Side-chain replacements in a minibinder modelled against translation initiation factor 4E

The starting design was an arginine-rich, 63-residue minibinder whose two helices, joined by a short loop, lay against eukaryotic translation initiation factor 4E from a viral metagenome. All structures and binding effects described here were computed, and none was measured.

Target sequence: MSSSTYINDVWSLYFHDPYDMNWDANSYKFITTISSVEDFVNIYKAFEDLWLRGMFFIMREHIMPRWEDENNINGGCLSFKVNKQDFNDKLFEIASLILGETMGKTDITSMNINGLSISPKKNYHIIRIWLKNNDRVNKNLFNLHVHPYSVVMYKPHNESI

Starting design: MRRRRRRRRAARRRREIIREMQRESREFFSRDRDREEYRRRLKRFLAILRRFLAELKAVDAAE

Residues belong to the binder unless labelled as the target's. Along the first helix, Ile18, Met21, Ser25 and Phe29 followed a target surface running from Asn42 through Ala46, Phe47 and Leu50 to Arg53, while Arg26 formed a salt bridge with target Asp49. The second helix reached the target's strands and a neighbouring loop. There Tyr38 hydrogen-bonded to target Asp17, Leu42 rested on target Phe15, and Arg50 and Lys57 hydrogen-bonded to the backbone of target Phe30 and Thr33, respectively. Each variant was made from, and compared with, the best design so far, called the baseline.

The first replacement, M21I, changed a methionine that lay against target Ala46 and Phe47. The variant came out ahead in the prediction and became the baseline. Ile21 kept the same partners, and Gln22 gained contact with target Glu48. A stiffer, branched side chain may have fitted this nonpolar patch better than flexible methionine.

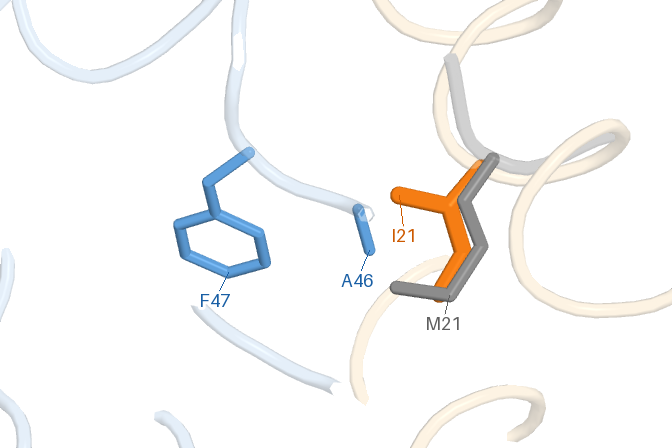
M21I beside target Ala46 and Phe47, with the old side chain in gray, the new one in orange and target residues in blue. Here and below, any dashes link polar atoms that lie close in one sampled model; the discussion ignores those that don't recur across predictions.

I21V then shortened the isoleucine at that same patch. The predicted effect was negative, and Ile21 stayed. Valine still reached target Ala46 and Phe47, but Gln22 lost its contact with target Glu48. Branching alone was evidently not enough, and isoleucine's extra carbon probably filled the space more completely.

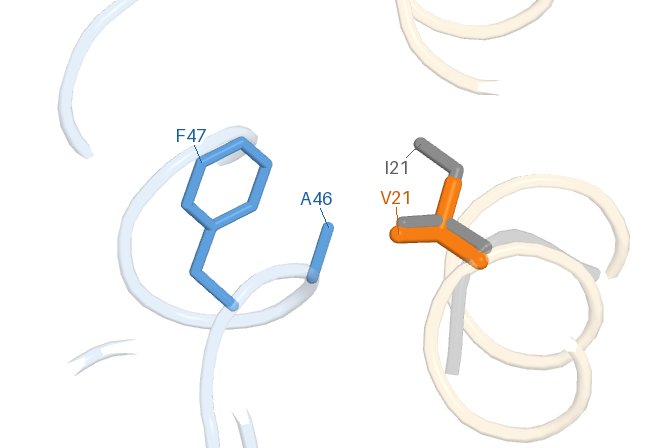
I21V beside target Ala46 and Phe47.

R33H and L53V were made together. Arg33, in the loop, had touched target Tyr19, and Leu53 had touched target Thr32 and Phe47. This pair outperformed the baseline in silico and was carried forward. His33 had no lasting contact, whereas Val53 kept leucine's partners and added target Ile43. Ile18 gained target Asn42, Leu46 gained target Phe15, and Lys57 exchanged its salt bridge with target Asp39 for a hydrogen bond to target Thr32. The smaller valine may have let the helix settle closer, although neither replacement was tested alone.

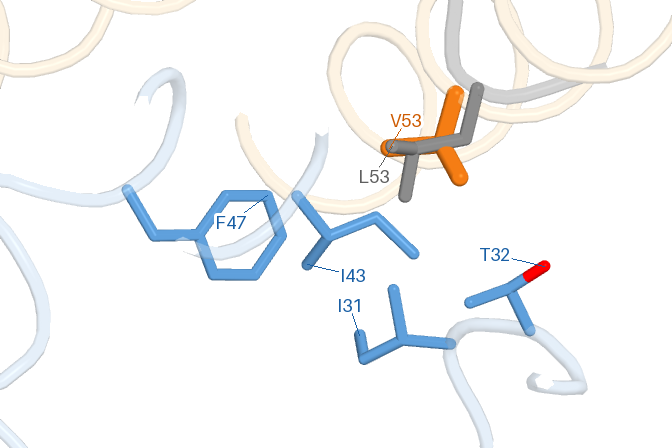
L53V among target Ile31, Thr32, Ile43 and Phe47.

The next variant combined F29K, at a ring lying against target Leu50 and Arg53, with L56Y, at a leucine touching target Asn42. It came out far behind in the prediction and was dropped. No reliable binding arrangement emerged. A positive charge beside target Arg53 or crowding by the tyrosine could have been responsible.

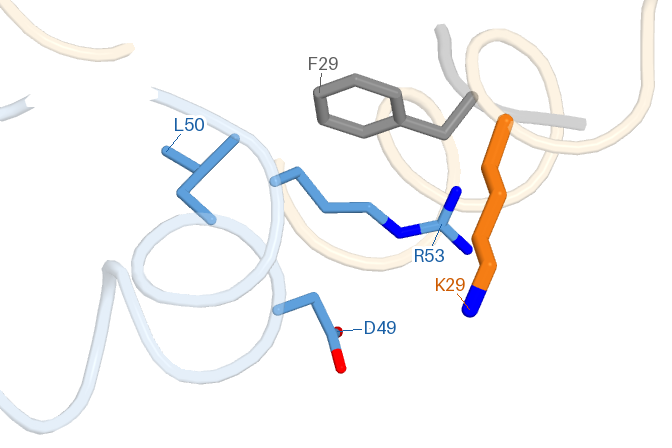
F29K near target Asp49, Leu50 and Arg53, with the variant overlaid on the earlier design's pose.

Q22R replaced a glutamine that touched target Ala46 and hydrogen-bonded to target Glu48 and the backbone of target Lys45. It was predicted to be harmful, so the baseline stood. Arginine kept the backbone bond and formed a salt bridge with target Glu48, but it left target Ala46, and Ile18 lost target Asn42. In this setting the charge pair apparently did not make up for the lost packing.

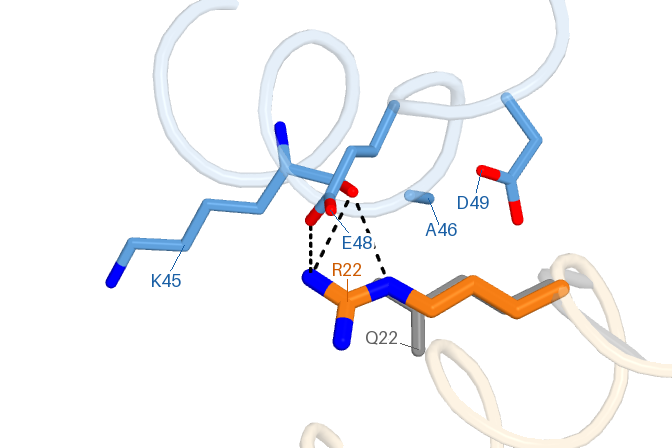
Q22R near target Lys45, Ala46, Glu48 and Asp49.

R14H, Y38L, L49A and R50K were introduced at once. Arg14 had grazed target Asn42, Tyr38 had hydrogen-bonded to target Asp17, Leu49 had touched target Phe47 and Leu50, and Arg50 had lain against target Ile31 while bonding to the backbone of target Phe30. The variant underperformed by a wide margin in silico and was discarded. Its placement on the target was uncertain. Losing the tyrosine hydroxyl, the leucine's nonpolar bulk or the arginine's bonding geometry could each have contributed.

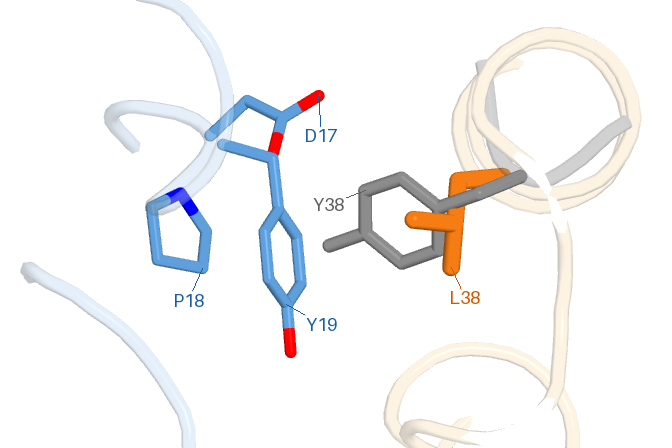
Y38L near target Asp17, Pro18 and Tyr19.

Q22R returned alongside R9A, R15E and F29L. Arg9 and Arg15 had no regular partners, Gln22 sat by target Lys45, Ala46 and Glu48, and Phe29 lay against target Leu50 and Arg53. The predicted effect was positive, and all four entered the baseline. Arg22 now stayed against target Ala46 and formed salt bridges with both target Glu48 and Asp49. Leu29 and Arg26 also came to rest on target Asp49, and Glu15 brushed target Lys45, although Leu49 lost target Leu50. Since Q22R alone had been unfavorable, its companions either supplied the gain or helped arginine fit the acidic pair.

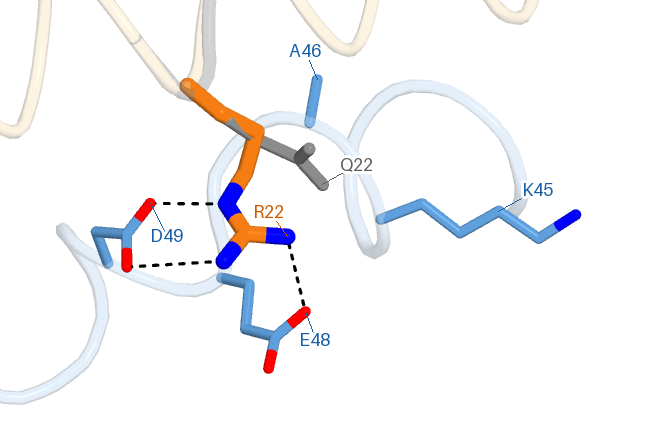
Q22R in this combination, near target Lys45, Ala46, Glu48 and Asp49.

I18L exchanged the isoleucine spanning target Asn42, Lys45 and Ala46 for its isomer. This was predicted to be very harmful, and Ile18 was retained. Leucine no longer reached target Lys45, Ile21 lost target Phe47, and Arg22 lost its packing against target Ala46 and Asp49. A new salt bridge from Arg26 to target Glu48 did not compensate. Moving the side chain's branch point seems to have disturbed the seating of the first helix.

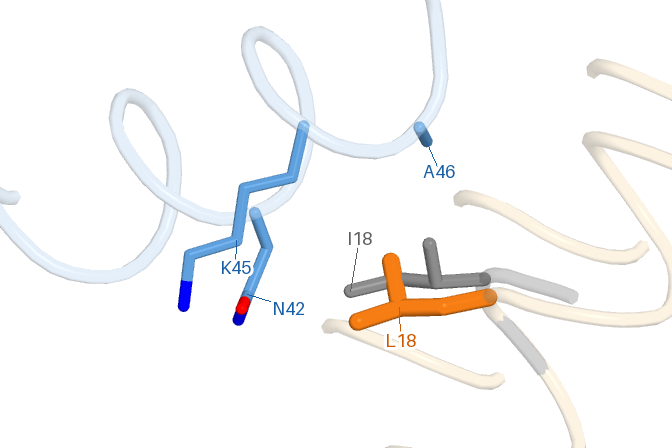
I18L beside target Asn42, Lys45 and Ala46.

R5E reversed the charge of a residue with no lasting target contact. The prediction was essentially unchanged, and the baseline stood. Glu5 also had no partner, suggesting that this charge was too remote to matter.

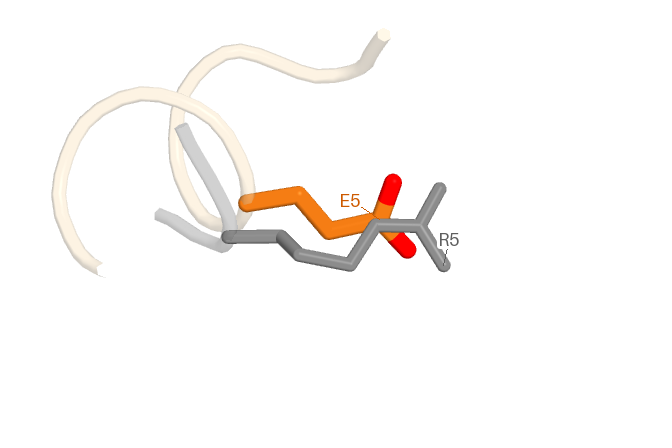
R5E, with no target residue close enough to be drawn.

Another variant carried L29F, R35G, Y38L and D60E. Leu29 had touched target Asp49, Leu50 and Arg53. Arg35 had formed a salt bridge and Tyr38 a hydrogen bond with target Asp17, while Asp60 had bonded to target Asn42 near the like charge of target Asp39. The set fell far behind in the prediction and was not kept. Gly35 made no contact, and Leu38 only skimmed target Asp17 and Tyr19. Phe29 gained target Phe15 but left target Asp49, against which Arg22 and Arg26 also stopped packing. Glu60 bonded to target Ser4 but lay beside the negative target Glu38, and Lys57 lost its bond to target Thr32. Removing both polar links to target Asp17 was one plausible cause among several.

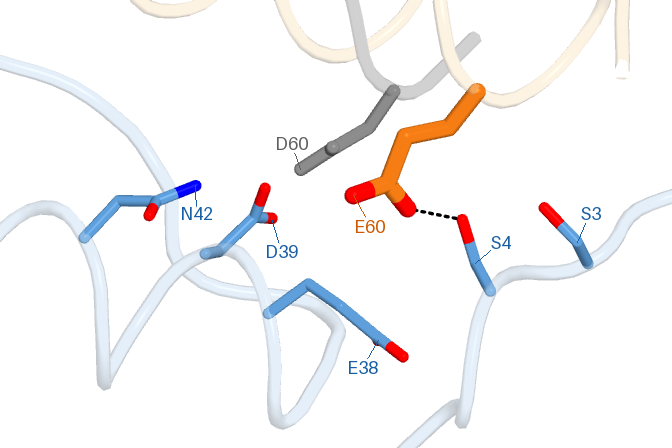
D60E near target Ser3, Ser4, Glu38, Asp39 and Asn42.

R35E altered the arginine paired with target Asp17, and was combined with E63A at a terminal residue that grazed target Met1 and Ser3. Together they were predicted to be harmless, with no gain, and were not adopted. The salt bridge disappeared, as did the packing of Ile18 on target Asn42 and of Arg22 on target Asp49, while the backbone of Ala63 bonded to target Ser2. The loop's salt bridge thus appeared dispensable, unless the new terminal bonding offset its loss.

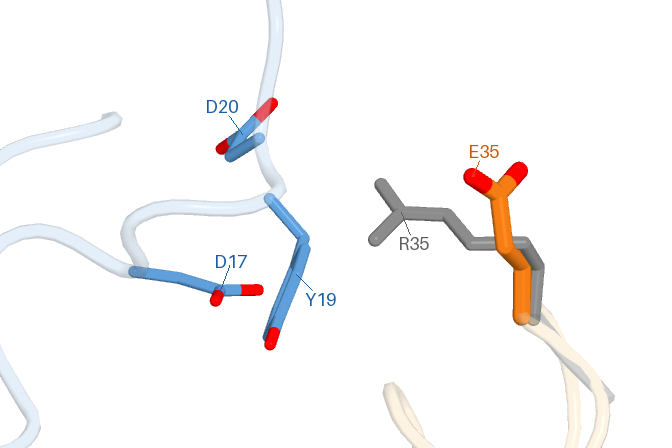
R35E near target Asp17, Tyr19 and Asp20.

F45L and R50D changed a ring touching target Leu50 and the arginine that engaged target Ile31 and the backbone of target Phe30. The predicted effect was strongly negative, and the baseline was kept. The model could not place this variant reliably. Aspartate is short and cannot donate a hydrogen bond to a backbone carbonyl, making it a likely culprit, though the pair did not isolate it.

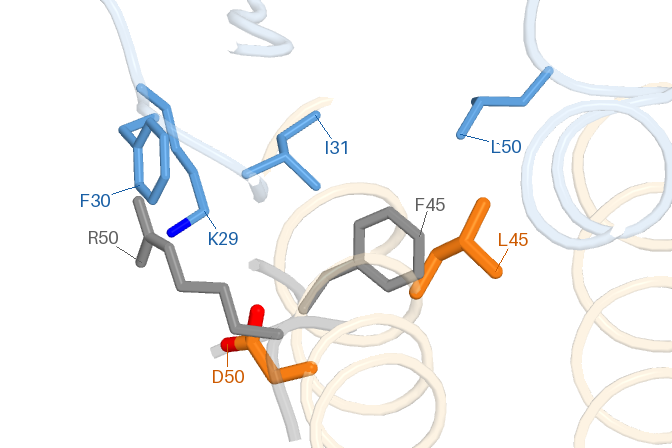
R50D and F45L near target Lys29, Phe30, Ile31 and Leu50.

K57Q was paired with E63Q. Lys57 had hydrogen-bonded to target Thr32 and Thr33 and touched target Asp39, while Glu63 had lightly contacted target Met1 and Ser3. The variant drew level in silico and was not carried forward. Gln57 preserved the bonds to target Thr32 and the target Thr33 backbone, Gln63 brushed target Ser3, and Ile18 lost target Asn42. Position 57 seemed to need a long hydrogen-bond donor more than a charge.

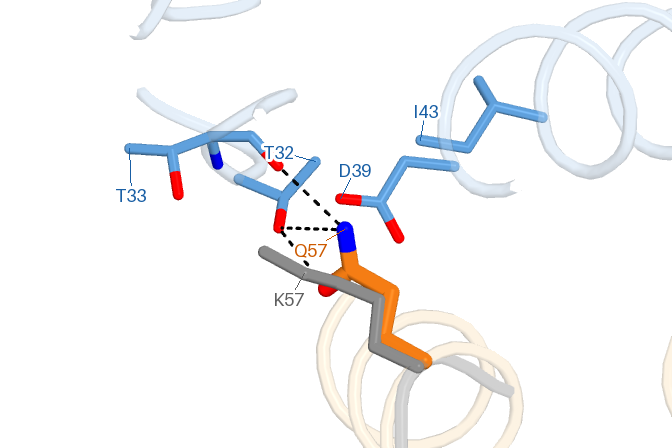
K57Q near target Thr32, Thr33, Asp39 and Ile43.

F52K replaced a phenylalanine in the second helix that had no regular target partner. It was predicted to be helpful and joined the baseline. Lys52 had no partner either, but Leu49 regained target Leu50, while Arg22 lost its packing against target Asp49 and kept the salt bridge. The contacts did not clearly explain the gain. Lysine may simply have suited an exposed helical position better than a hydrophobic ring.

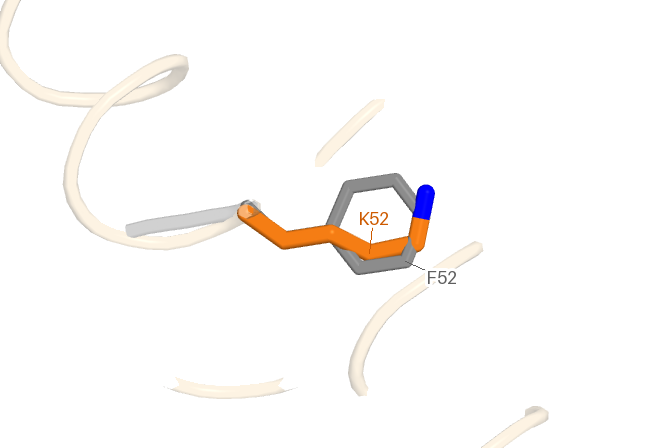
F52K, with no target residue close enough to be drawn.

E15R, R50N, L56K and D60E followed as a group. Glu15 had grazed target Lys45, Arg50 had engaged target Phe30 and Ile31, Leu56 had rested on target Asn42, and Asp60 had skimmed target Ser4, Glu38 and Asn42. The variant badly underperformed in silico and was set aside. No dependable complex was predicted. Asparagine may have been too short to reach the target strand, or lysine poorly suited to the leucine's packing role.

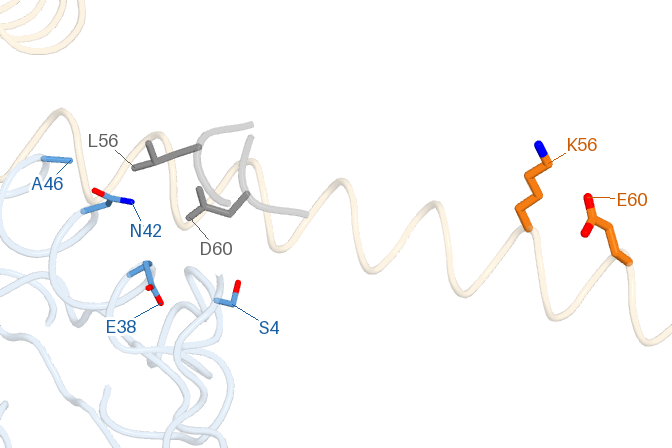
D60E and L56K near target Ser4, Glu38, Asn42 and Ala46, with the variant overlaid on the earlier design's pose.

R22Q was tried with L29T, L42S and E63S. Arg22 had formed salt bridges with target Glu48 and Asp49, Leu29 had touched target Asp49 and Arg53, Leu42 had covered target Phe15 and Asp17, and Glu63 had grazed target Met1. This combination came out behind in the prediction, leaving the baseline in place. Gln22 resumed its hydrogen bonds to target Lys45 and Glu48, and Ser63 stayed peripheral. Thr29 kept only target Arg53, and Ser42 lost its partners. Shrinking the two leucines to small polar residues probably sacrificed useful packing.

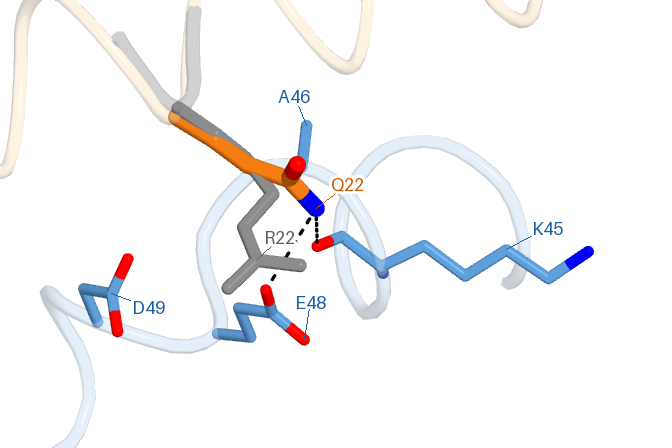
R22Q near target Lys45, Ala46, Glu48 and Asp49.

I21W and L56T altered the isoleucine against target Ala46 and Phe47 and the leucine against target Asn42. The pair was predicted to be severely harmful and was dropped. The variant found no trustworthy position on the target. Tryptophan may have overfilled a site sensitive to side-chain size, although threonine could also have weakened the second helix or its packing.

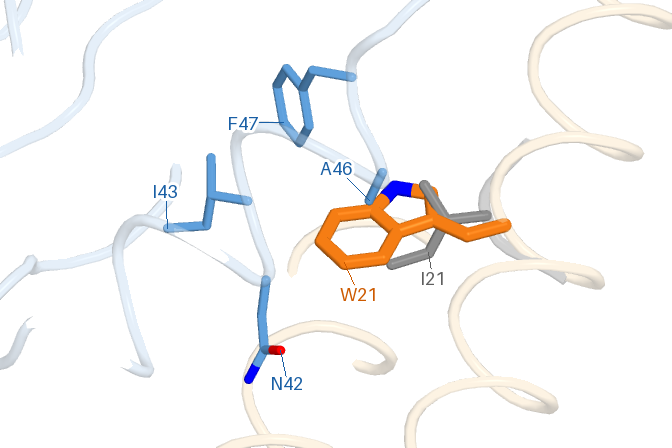
I21W near target Asn42, Ile43, Ala46 and Phe47.

R22Q and F45L reappeared with R50Q and V53I. Arg22 had paired with target Glu48 and Asp49, Phe45 had touched target Leu50, Arg50 had engaged target Phe30 and Ile31, and Val53 had sat among target Thr32, Ile43 and Phe47. The predicted effect was neutral, and the baseline was unchanged. Gln50 and Ile53 preserved their predecessors' contacts, Gln22 bonded to target Lys45 and Glu48, Leu45 only brushed target Leu50, and Lys57 left target Asp39. Glutamine could apparently supply the backbone bond at position 50. The tolerance of Leu45 here also pointed to aspartate as the problem in the earlier F45L and R50D pair.

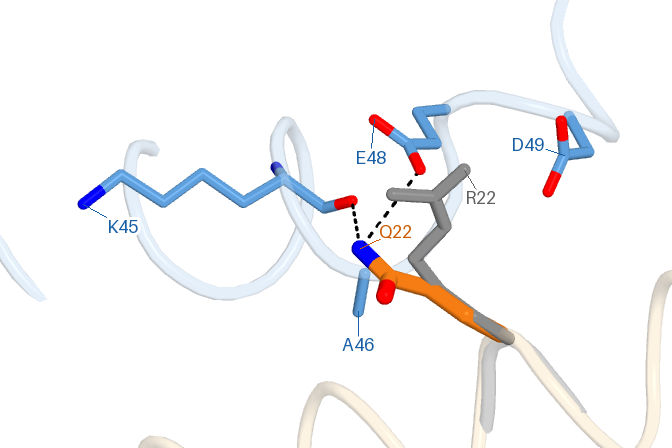
R22Q in this combination, near target Lys45, Ala46, Glu48 and Asp49.

R2T, D32G and R35D, all at positions without lasting target contacts in the baseline, were combined with F45L at the ring touching target Leu50. The variant came out ahead in the prediction and became the baseline. The first three positions still had no partners, Leu45 grazed target Leu50, and His33 gained contact with target Tyr19. Glycine and aspartate may have let the loop turn more favorably, but no single replacement could be credited.

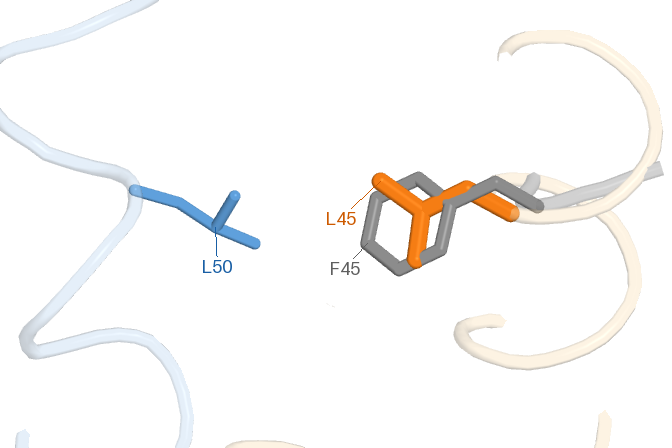
F45L beside target Leu50.

That variant was the best overall. It came out far ahead of the starting design in the prediction, with a confidently modelled interface, and carried R2T, R9A, R15E, M21I, Q22R, F29L, D32G, R33H, R35D, F45L, F52K and L53V.

Final design: MTRRRRRRAAARRREEIIREIRRESREFLSRGHDDEEYRRRLKRLLAILRRKVAELKAVDAAE

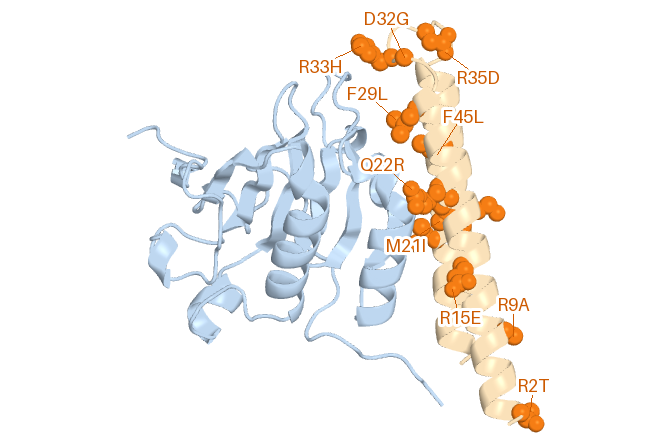
The whole final complex, with the target in pale blue, the binder in pale orange and side chains that differ from the start as orange spheres.

For this target, the predictions favored closely fitted aliphatic side chains over the helical patch formed by target Ala46, Phe47 and Leu50. The clearest preferences, both from single replacements, were isoleucine over leucine at binder position 18 and isoleucine over methionine or valine at position 21. Valine or isoleucine suited position 53, and the best design held leucines at 29, 42, 46, 49 and 56. At the edge of the patch, Arg22 and Arg26 met the acidic target Glu48 and Asp49, although glutamine also served at 22. Along the target's strands, the predictions favored long hydrogen-bond donors, namely arginine or glutamine at 50 and lysine or glutamine at 57, with Tyr38 bonding to target Asp17. Away from the interface, they preferred lysine to phenylalanine at 52.

The predictions argued most directly against reshaping Ile18 or shortening Ile21. On evidence from combined replacements only, they also disfavored tryptophan at 21, lysine or threonine at 29, leucine at 38, serine at 42, alanine at 49, lysine, aspartate or asparagine at 50, glutamate at 60, and exchanging Leu56 for tyrosine, lysine or threonine.